Target, a polyketide cyclase/dehydrase/lipid transport protein from Solirubrobacter: MPSFSHSIDVSKPPSEVFPWLLEEDKVPQWTSDLERYDVDGPLGTGTTVTQKLTLAGGLALAMEIVQYDPPRGAATAFETNGVKVESAYVLDGGDAGTRLTQTMEAKASGFTAKMLIPIVQGRLETKLKADLERLKTLLEG

Starting binder, a nanobody: QLQLVESGGGLVQAGGSMRLSCAASRNIYDIIMGWHRQAPGKQRELVAKIADDYTGYADSVKGRFTISRDNTKNTVYLQMNSLKVEDTAVYYCAASYFFQNLEYWGQGTQVTVSS

Computed backbone of the complex, before any changes:
Amino acid sequence: MPSFSHSIDVSKPPSEVFPWLLEEDKVPQWTSDLERYDVDGPLGTGTTVTQKLTLAGGLALAMEIVQYDPPRGAATAFETNGVKVESAYVLDGGDAGTRLTQTMEAKASGFTAKMLIPIVQGRLETKLKADLERLKTLLEG
Amino acid sequence: QLQLVESGGGLVQAGGSMRLSCAASRNIYDIIMGWHRQAPGKQRELVAKIADDYTGYADSVKGRFTISRDNTKNTVYLQMNSLKVEDTAVYYCAASYFFQNLEYWGQGTQVTVSS
């Protein structure tokens, strides 16, 4: 089962880290290849986020927040070409610091979508790791 | 927008070989490309797809057809061997970006396999 996981340790409490994960004004400050990031309404389960990426010729994605549990966790999901991708954040820790873990799972049924899973995961893994390290630097500096 | 131009079709005897080409108007690095075909009176069906180093084939062509690509020419090829009369169809190149549900299609090229 293809999955991805990456963790960073940030010397800030979860309540200071969590807003940076989904908020409209904060996400563009650490996320690479991002042209637009629009949150459609208040943050919460069911909220749609539209983002436009510079990769893949300027691709626009509609994501849904499928879990919203500040300051401990959140998850988003989207689907493209029959591949369903869910990404989740889990924040552990307290006043002295946070261990932020991002996971990503891709699921597919059907011929074409199953072929795409390793490509989708490989293209995203390097980006997501680098973006999280940028977030750590931003929050600690 | 992404444009696709097929070439290489024509008439071939059963048992013969033919290679189709599909040139894209853009870099194909982030693009799924493939071939579909439509025989007279039938619906269009998938033949083969390629993305990065991954390929997939319809059962009816496995072992006889090979899809490949040349990123320096933004071109995808379909090598068709051991052709059968049943392979007679219009062959269409199709493409989409990895993270986009929109497909782009070429104009099609006729392949006719004579017995």
């Amino acid at each position: 089962m293809p999955s991805f996981s990456h963790s960073i340790d940030v010397s800030k409490p979860p309540s200071e880290v969590f807003p940076w994960l989904l908020e409209e004004d904060k996400v563009p400050q650490w996320t690479s290849d991002l042209e637009r990031y629009d949150v459609d309404g208040p943050l919460g389960t069911g909220t749609t986020v539209t983002q436009k990426l510079t990769l893949a010729g300027g691709l626009a994605l509609a994501m849904e927040i499928v879990q919203y549990d500040p300051p401990r966790g959140a998850a988003t999901a989207f689907e493209t070409n029959g591949v369903k991708v869910e990404s989740a954040y889990v924040l552990d820790g307290g006043d002295a610091g946070t261990r932020l873990t991002q996971t990503m799972e891709a699921k597919a049924s059907g011929f074409t979508a199953k072929m795409l899973i390793p490509i989708v995961q490989g293209r995203l893994e390097t980006k997501l790791k680098a973006d999280l390290e940028r977030l750590k630097t931003l929050l600690e500096g | 927008q992404l444009q696709l131009v097929e070439s290489g079709g024509g008439l071939v005897q059963a048992g013969g070989s033919m290679r189709l080409s599909c040139a894209a108007s853009r870099n194909i690095y982030d693009i799924i490309m493939g071939w579909h075909r439509q025989a007279p009176g039938k619906q269009r069906e998938l033949v083969a797809k390629i993305a990065d180093d991954y390929t997939g084939y319809a059962d009816s062509v496995k072992g006889r057809f090979t899809i490949s690509r040349d990123n320096t020419k933004n071109t995808v090829y379909l090598q068709m061997n051991s052709l059968k009369v049943e392979d007679t169809a219009v062959y269409y190149c199709a493409a989409s970006y990895f993270f986009q549900n929109l497909e782009y299609w070429g104009q099609g090229t006729q392949v006719t396999v004579s017995s």

The target site combines a largely hydrophobic helical stretch, Phe111 to Leu124, with strand and loop residues at Leu53 to Leu61 and Phe78 to Asn81. Numbering runs sequentially along each chain, and every substitution is in the binder. All structures and binding outcomes are predictions from modelled interfaces, not measurements.

Problem. In CDR1, Asp30 forms a salt bridge with target Arg123; in CDR3, Tyr97 contacts target Ala56 and Asn81. Does changing aspartate 30 to tyrosine and tyrosine 97 to isoleucine make association less stable?

Solution. Yes, predicted association becomes less stable, and the start remains the incumbent. No reliable pose emerges. Losing the charge pair may matter, but the substitutions cannot be judged separately.

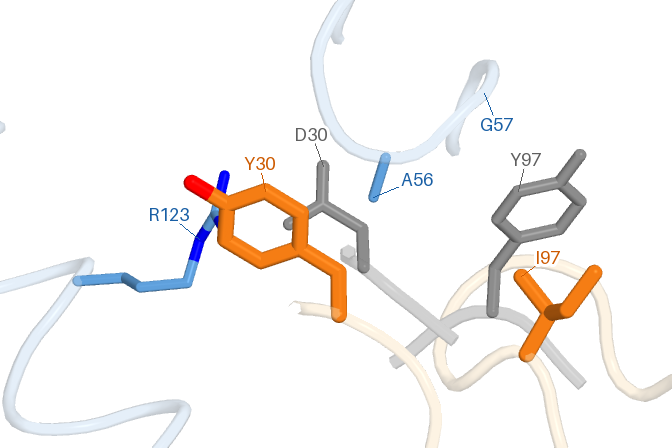
Aspartate 30 to tyrosine and tyrosine 97 to isoleucine (old side chains gray, new orange), with target Ala56, Gly57 and Arg123 (blue). The close-ups each come from a single predicted structure, whose polar contacts are dashed; only those that persist from model to model count as bonds in the text.

Problem. CDR3's Phe99 nestles among target Leu55, Leu59, Phe78, Thr80, Val120 and Leu124. Statement: phenylalanine 99 to tryptophan would impair recognition. True?

Solution. Not true; predicted recognition stays steady, and the incumbent stays. Trp99 meets target Leu55, Val120, Arg123 and Leu124, while Phe98 takes over a backbone hydrogen bond to target Thr80. This hydrophobic patch apparently accepts either ring.

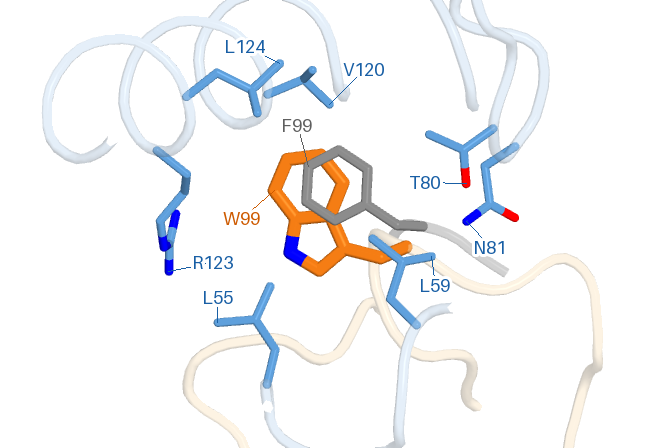
Phenylalanine 99 to tryptophan, with target Leu55, Val120 and Leu124.

Problem. Tyr29 lies against target Arg123 and hydrogen-bonds to it through the backbone; Phe99 occupies the hydrophobic patch. Label tyrosine 29 to glutamine plus phenylalanine 99 to histidine as gain, loss or neutral for binding.

Solution. A predicted loss, with an uncertain pose. Polar histidine may suit the patch poorly, though Gln29 could also be responsible.

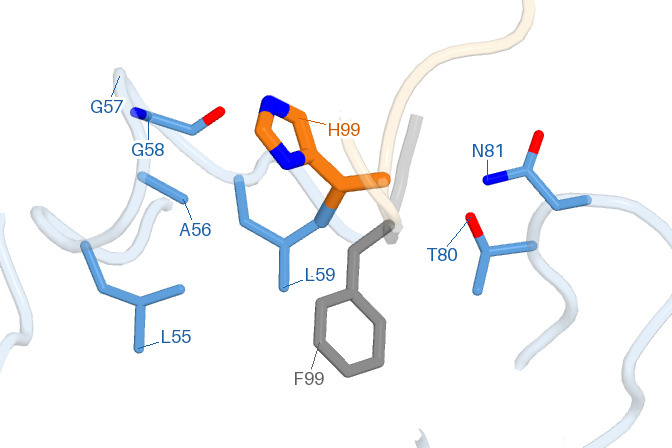
Phenylalanine 99 to histidine, with target Leu55, Leu59 and Thr80.

Problem. CDR2's Tyr54 rests on target Pro118 and Ile119, and Phe99 on the hydrophobic patch. Say what tyrosine 54 to serine plus phenylalanine 99 to tryptophan does to the interaction.

Solution. It tightens the modelled interaction, and this candidate becomes the incumbent. Ser54 hydrogen-bonds to the backbone of target Met115, Trp99 contacts target Ala56, Val120 and Leu124, and Phe98 gains a backbone bond to target Thr80. Since tryptophan alone is neutral, serine seems to help in this particular setting.

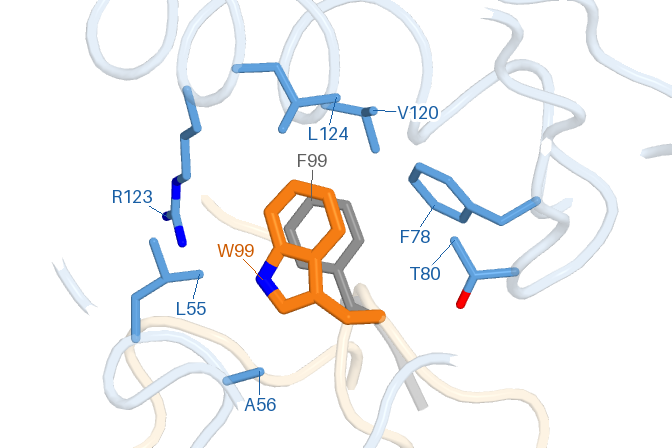
Phenylalanine 99 to tryptophan, with target Ala56, Val120 and Leu124.

Problem. CDR1's Ile32 touches target Asn81, Thr112 and Leu116. Does isoleucine 32 to tyrosine make association less stable?

Solution. Yes, computed association becomes far less stable, and the binder cannot be placed reliably. The ring is probably too bulky for this space. Ile32 stays.

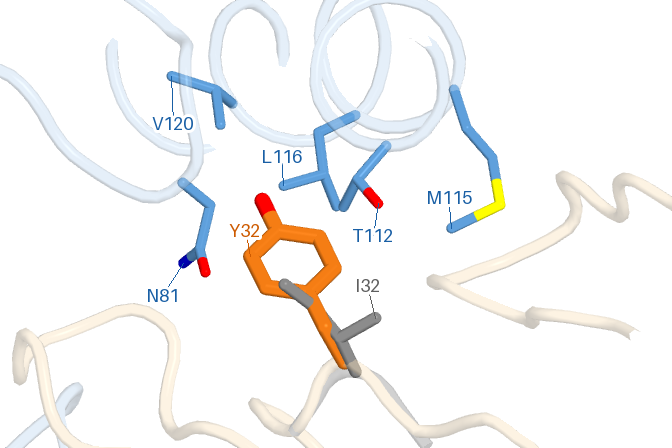
Isoleucine 32 to tyrosine, laid onto the earlier pose, with target Asn81, Thr112 and Leu116.

Problem. CDR2's Gly56 grazes target Phe111 and Met115; CDR3's Gln100 contacts target Leu59 and Asn81. Statement: glycine 56 to alanine plus glutamine 100 to glycine would impair recognition. True?

Solution. Not true; recognition is expected to hold steady, and neither is kept. Ala56 packs against target Phe111 and Met115, Gly100's backbone bonds to target Thr80 and Asn81, and Trp99 reaches target Leu53. Ser54 loses its hydrogen bond, perhaps offsetting these gains.

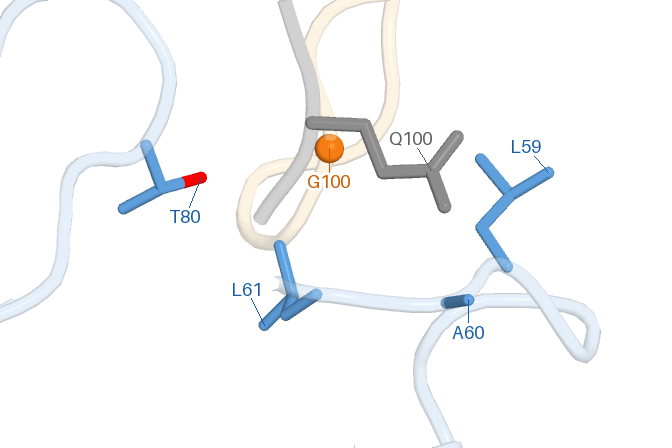
Glutamine 100 to glycine, with target Leu59, Leu61 and Thr80.

Problem. Tyr29 leans on target Arg123, and CDR3's Asn101 hydrogen-bonds to the backbone of target Asn81. Label tyrosine 29 to alanine plus asparagine 101 to histidine as gain, loss or neutral.

Solution. A large predicted loss, without a dependable pose. Removing the ring beside the arginine, disturbing the hydrogen bond, or both could explain it.

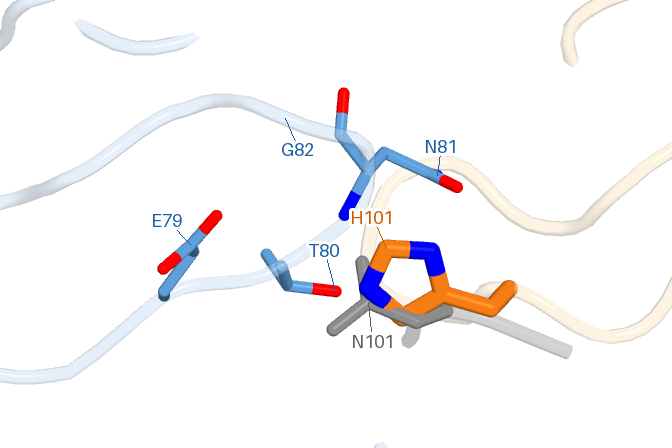
Asparagine 101 to histidine, with target Glu79, Thr80 and Asn81.

Problem. Tyr29 flanks target Arg123, while Tyr97's backbone bonds to target Asn81. Say what tyrosine 29 to glutamate plus tyrosine 97 to asparagine does to the interaction.

Solution. It greatly loosens the predicted interaction and leaves the contacts uncertain. Any attraction between glutamate and the arginine apparently fails to make up for removing both rings.

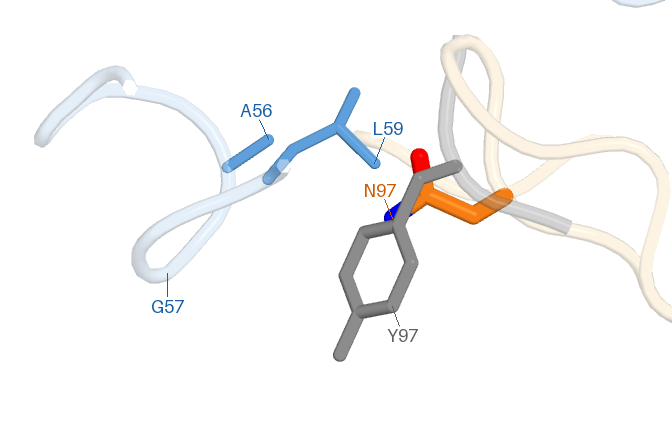
Tyrosine 97 to asparagine, with target Ala56, Gly57 and Leu59.

Problem. CDR2's Ala51 only skims target Met115, Leu116 and Ile119. Is it correct that the alanine 51 to tyrosine candidate outperforms the incumbent?

Solution. Incorrect; predicted performance is on par, so Ala51 stays. Tyr51 contacts target Leu116 and Ile119 and hydrogen-bonds to target Arg123. However, Phe98's packing shifts, and Tyr97 and Phe98 lose backbone bonds to target Asn81 and Thr80 respectively, suggesting an even trade.

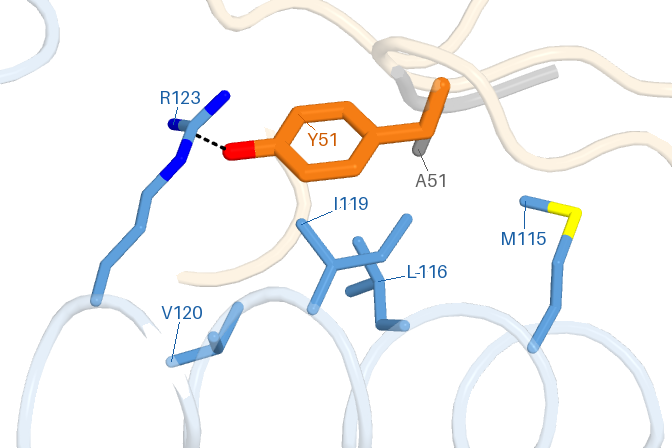
Alanine 51 to tyrosine, with target Leu116, Ile119 and Arg123.

Problem. Tyr97 engages target Asn81 through its own backbone. Does tyrosine 97 to tryptophan make association less stable?

Solution. Yes, it is predicted to be far less stable, with no trustworthy pose. A backbone contact alone does not explain this; the larger ring may distort CDR3.

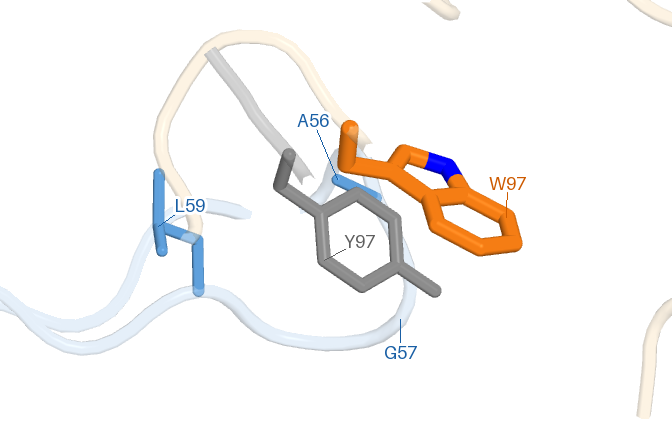
Tyrosine 97 to tryptophan, with target Ala56, Gly57 and Leu59.

Problem. Asn101's side chain bonds to the backbone of target Asn81. Statement: asparagine 101 to leucine would impair recognition. True?

Solution. True; modelled recognition is severely impaired and the pose is unresolved. Leucine is similar in size but its side chain cannot hydrogen-bond, which suggests that the amide matters.

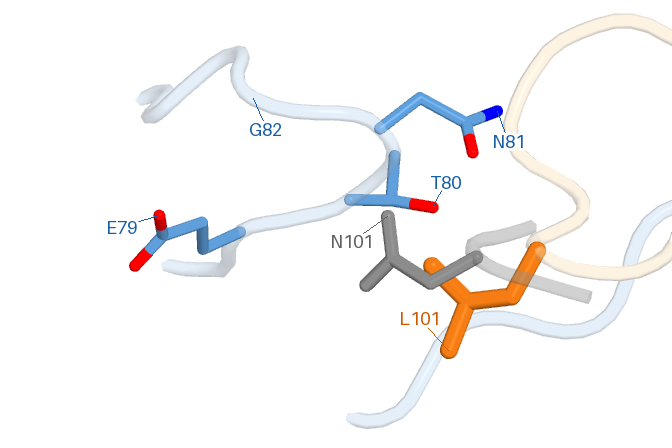
Asparagine 101 to leucine, with target Glu79, Thr80 and Asn81.

Problem. CDR3's Phe98 presses on target Leu116, Ile119 and Arg123, and its backbone bonds to target Thr80 and Asn81. Label phenylalanine 98 to leucine as gain, loss or neutral.

Solution. A predicted gain, giving a new incumbent. Leu98 keeps the backbone bonds without the ring's packing, and Trp99 adds target Leu53 and Arg123, although Lys49 loses its hydrogen bond to target Thr112. A smaller neighbour may let the tryptophan settle better.

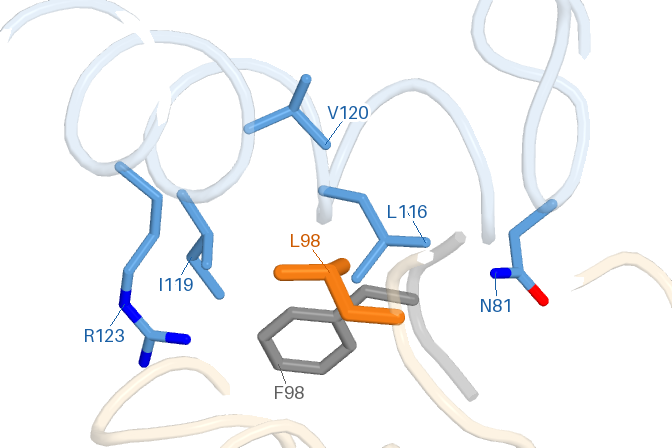
Phenylalanine 98 to leucine, with target Leu116, Ile119 and Arg123.

Problem. CDR2's Asp52 touches target Ile119 and forms a salt bridge with target Arg123; Leu98's backbone bonds to target Thr80 and Asn81. Say what aspartate 52 to asparagine plus leucine 98 to tyrosine does to the interaction.

Solution. It sharply loosens the computed interaction, and no convincing pose remains. Lost charge and renewed bulk are both plausible causes.

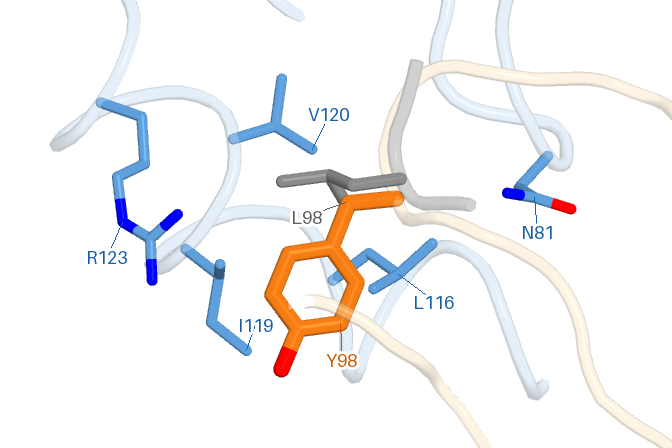
Leucine 98 to tyrosine, with target Asn81, Ile119 and Arg123.

Problem. In CDR2, Lys49 lies along target Thr112 and Met115, and Thr55 brushes the latter. Is it correct that lysine 49 to serine plus threonine 55 to asparagine outperforms the incumbent?

Solution. Incorrect; it is predicted to underperform by far. The binder adopts a different pose, with Ser49 bonding to the backbone of target Met115 and touching target Ile119, and Asn55 scarcely reaching target Pro118 and Ile119. Lysine's long chain may support the earlier orientation, but its effect is not isolated.

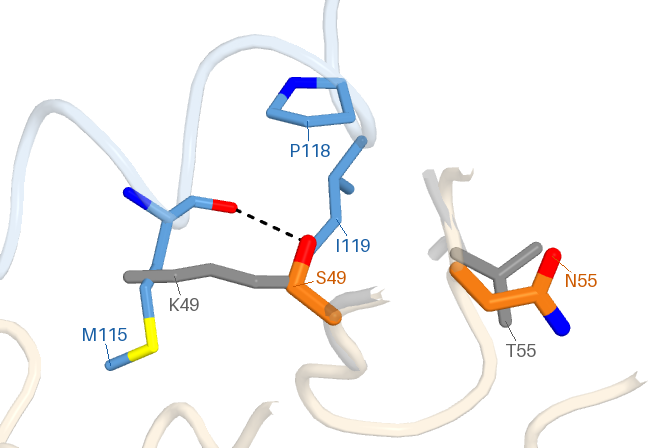
Lysine 49 to serine and threonine 55 to asparagine, the old binder laid onto the new pose, with target Met115, Pro118 and Ile119.

Problem. Gly56 still grazes target Phe111 and Met115, while Gln100 now hydrogen-bonds to target Leu59, Thr80 and Asn81. With Leu98 present, does glycine 56 to alanine plus glutamine 100 to glycine make association less stable?

Solution. No, predicted association becomes more stable, and both join the incumbent. Ala56 meets target Met115, and Gly100 keeps the backbone bonds to target Thr80 and Asn81. Framework Leu46 moves from target Phe111 to Thr112, which Lys49 releases. The same pair is neutral alongside Phe98, so its benefit seems to depend on how CDR3 sits.

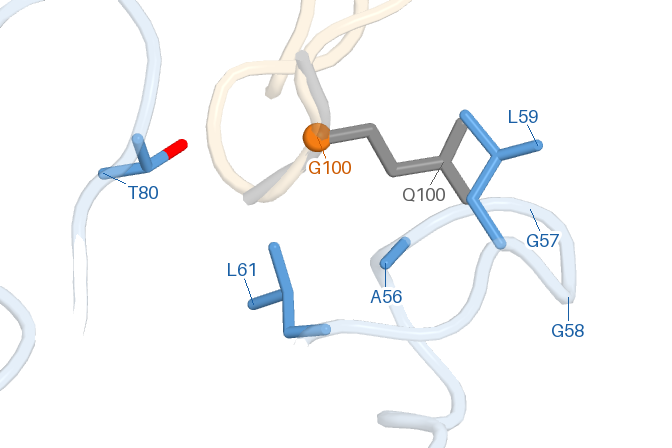
Glutamine 100 to glycine, with target Gly58, Leu59 and Thr80.

Problem. CDR3's Ser96 hydrogen-bonds to target Asn81, and Gly100's backbone to target Thr80 and Asn81. Statement: serine 96 to leucine plus glycine 100 to lysine would impair recognition. True?

Solution. True; predicted recognition suffers greatly, and the placement is doubtful. Losing the hydroxyl or crowding the loop at either position could be the cause.

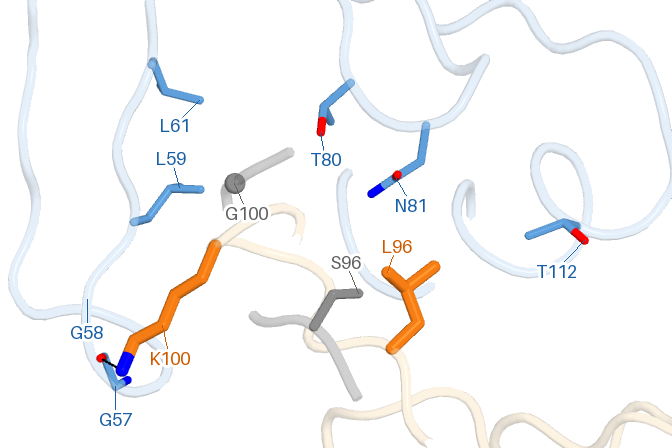
Serine 96 to leucine and glycine 100 to lysine, with target Leu59, Thr80 and Asn81.

Problem. Thr55 makes only glancing contact with target Met115. Label threonine 55 to isoleucine as gain, loss or neutral.

Solution. Neutral in the prediction, so Thr55 stays. Ile55 hardly meets target Met115 either, which probably explains the indifference.

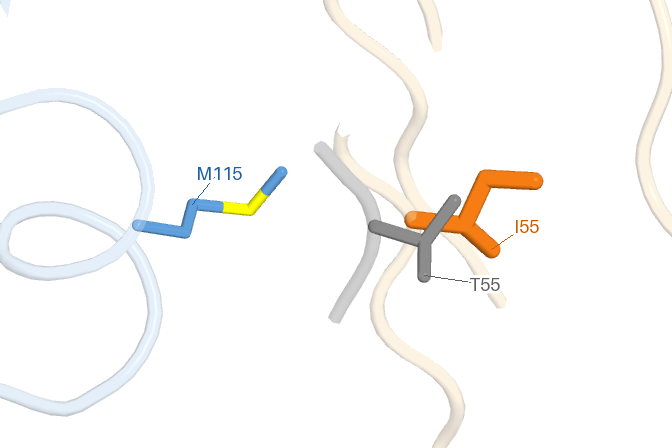
Threonine 55 to isoleucine, with target Met115.

Problem. Ser54 now touches target Met115 without a hydrogen bond. Say what serine 54 to tyrosine does to the interaction.

Solution. It tightens the predicted interaction, and the candidate becomes the incumbent. Tyr54 again covers target Pro118 and Ile119, and Ala56 gains target Phe111. Serine's earlier advantage may have rested on its hydrogen bond; without that, a ring on this nonpolar surface seems worth more.

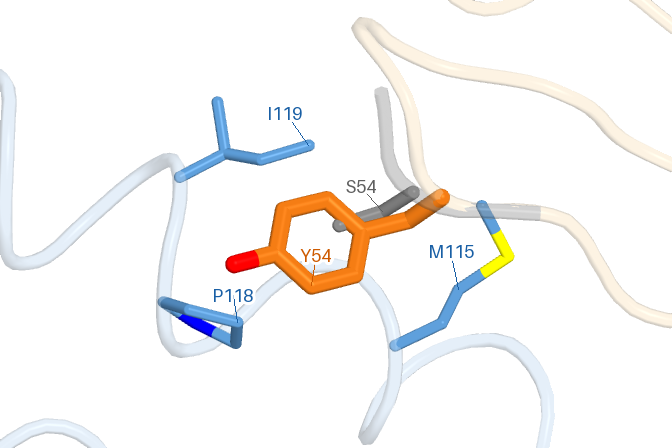
Serine 54 to tyrosine, with target Met115, Pro118 and Ile119.

This last candidate is the best overall. It differs from the start by Ala56, Leu98, Trp99 and Gly100, and is predicted to bind far better, with a confidently modelled interface: QLQLVESGGGLVQAGGSMRLSCAASRNIYDIIMGWHRQAPGKQRELVAKIADDYTAYADSVKGRFTISRDNTKNTVYLQMNSLKVEDTAVYYCAASYLWGNLEYWGQGTQVTVSS

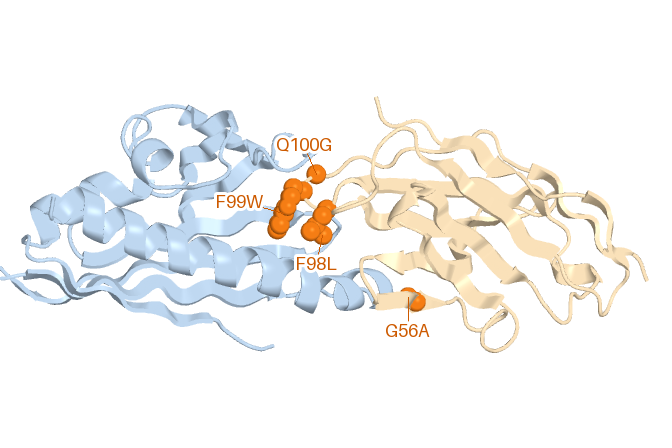
The final complex, target pale blue and binder pale orange, with side chains that differ from the start as orange spheres.

The predictions favor a CDR3 that hydrogen-bonds along target Glu79 to Asn81, using the backbone of binder positions 97 to 100 and the small polar side chains of Ser96 and Asn101. They favor a large aromatic at 99, where tryptophan lies among target Leu53, Phe78, Val120 and Leu124, flanked by the binder's smaller Leu98 and Gly100. Tyr97 covers target Gly57 to Leu59.

Along the helical stretch, the favored binder surrounds target Arg123 with acidic Asp30 and Asp52 and aromatic Tyr29, though these are only tested in paired substitutions. It places Ile32 against target Leu116, Lys49 against target Met115, Ala56 against target Phe111 and, in the final setting, Tyr54 over target Pro118 and Ile119.

The clearest things to avoid are tyrosine at 32, tryptophan at 97 and leucine at 101, each enough alone to weaken predicted binding greatly. Extra bulk at 51 or 55 brings no predicted benefit, and the best choices at 54, 56 and 100 depend on the rest of the binder.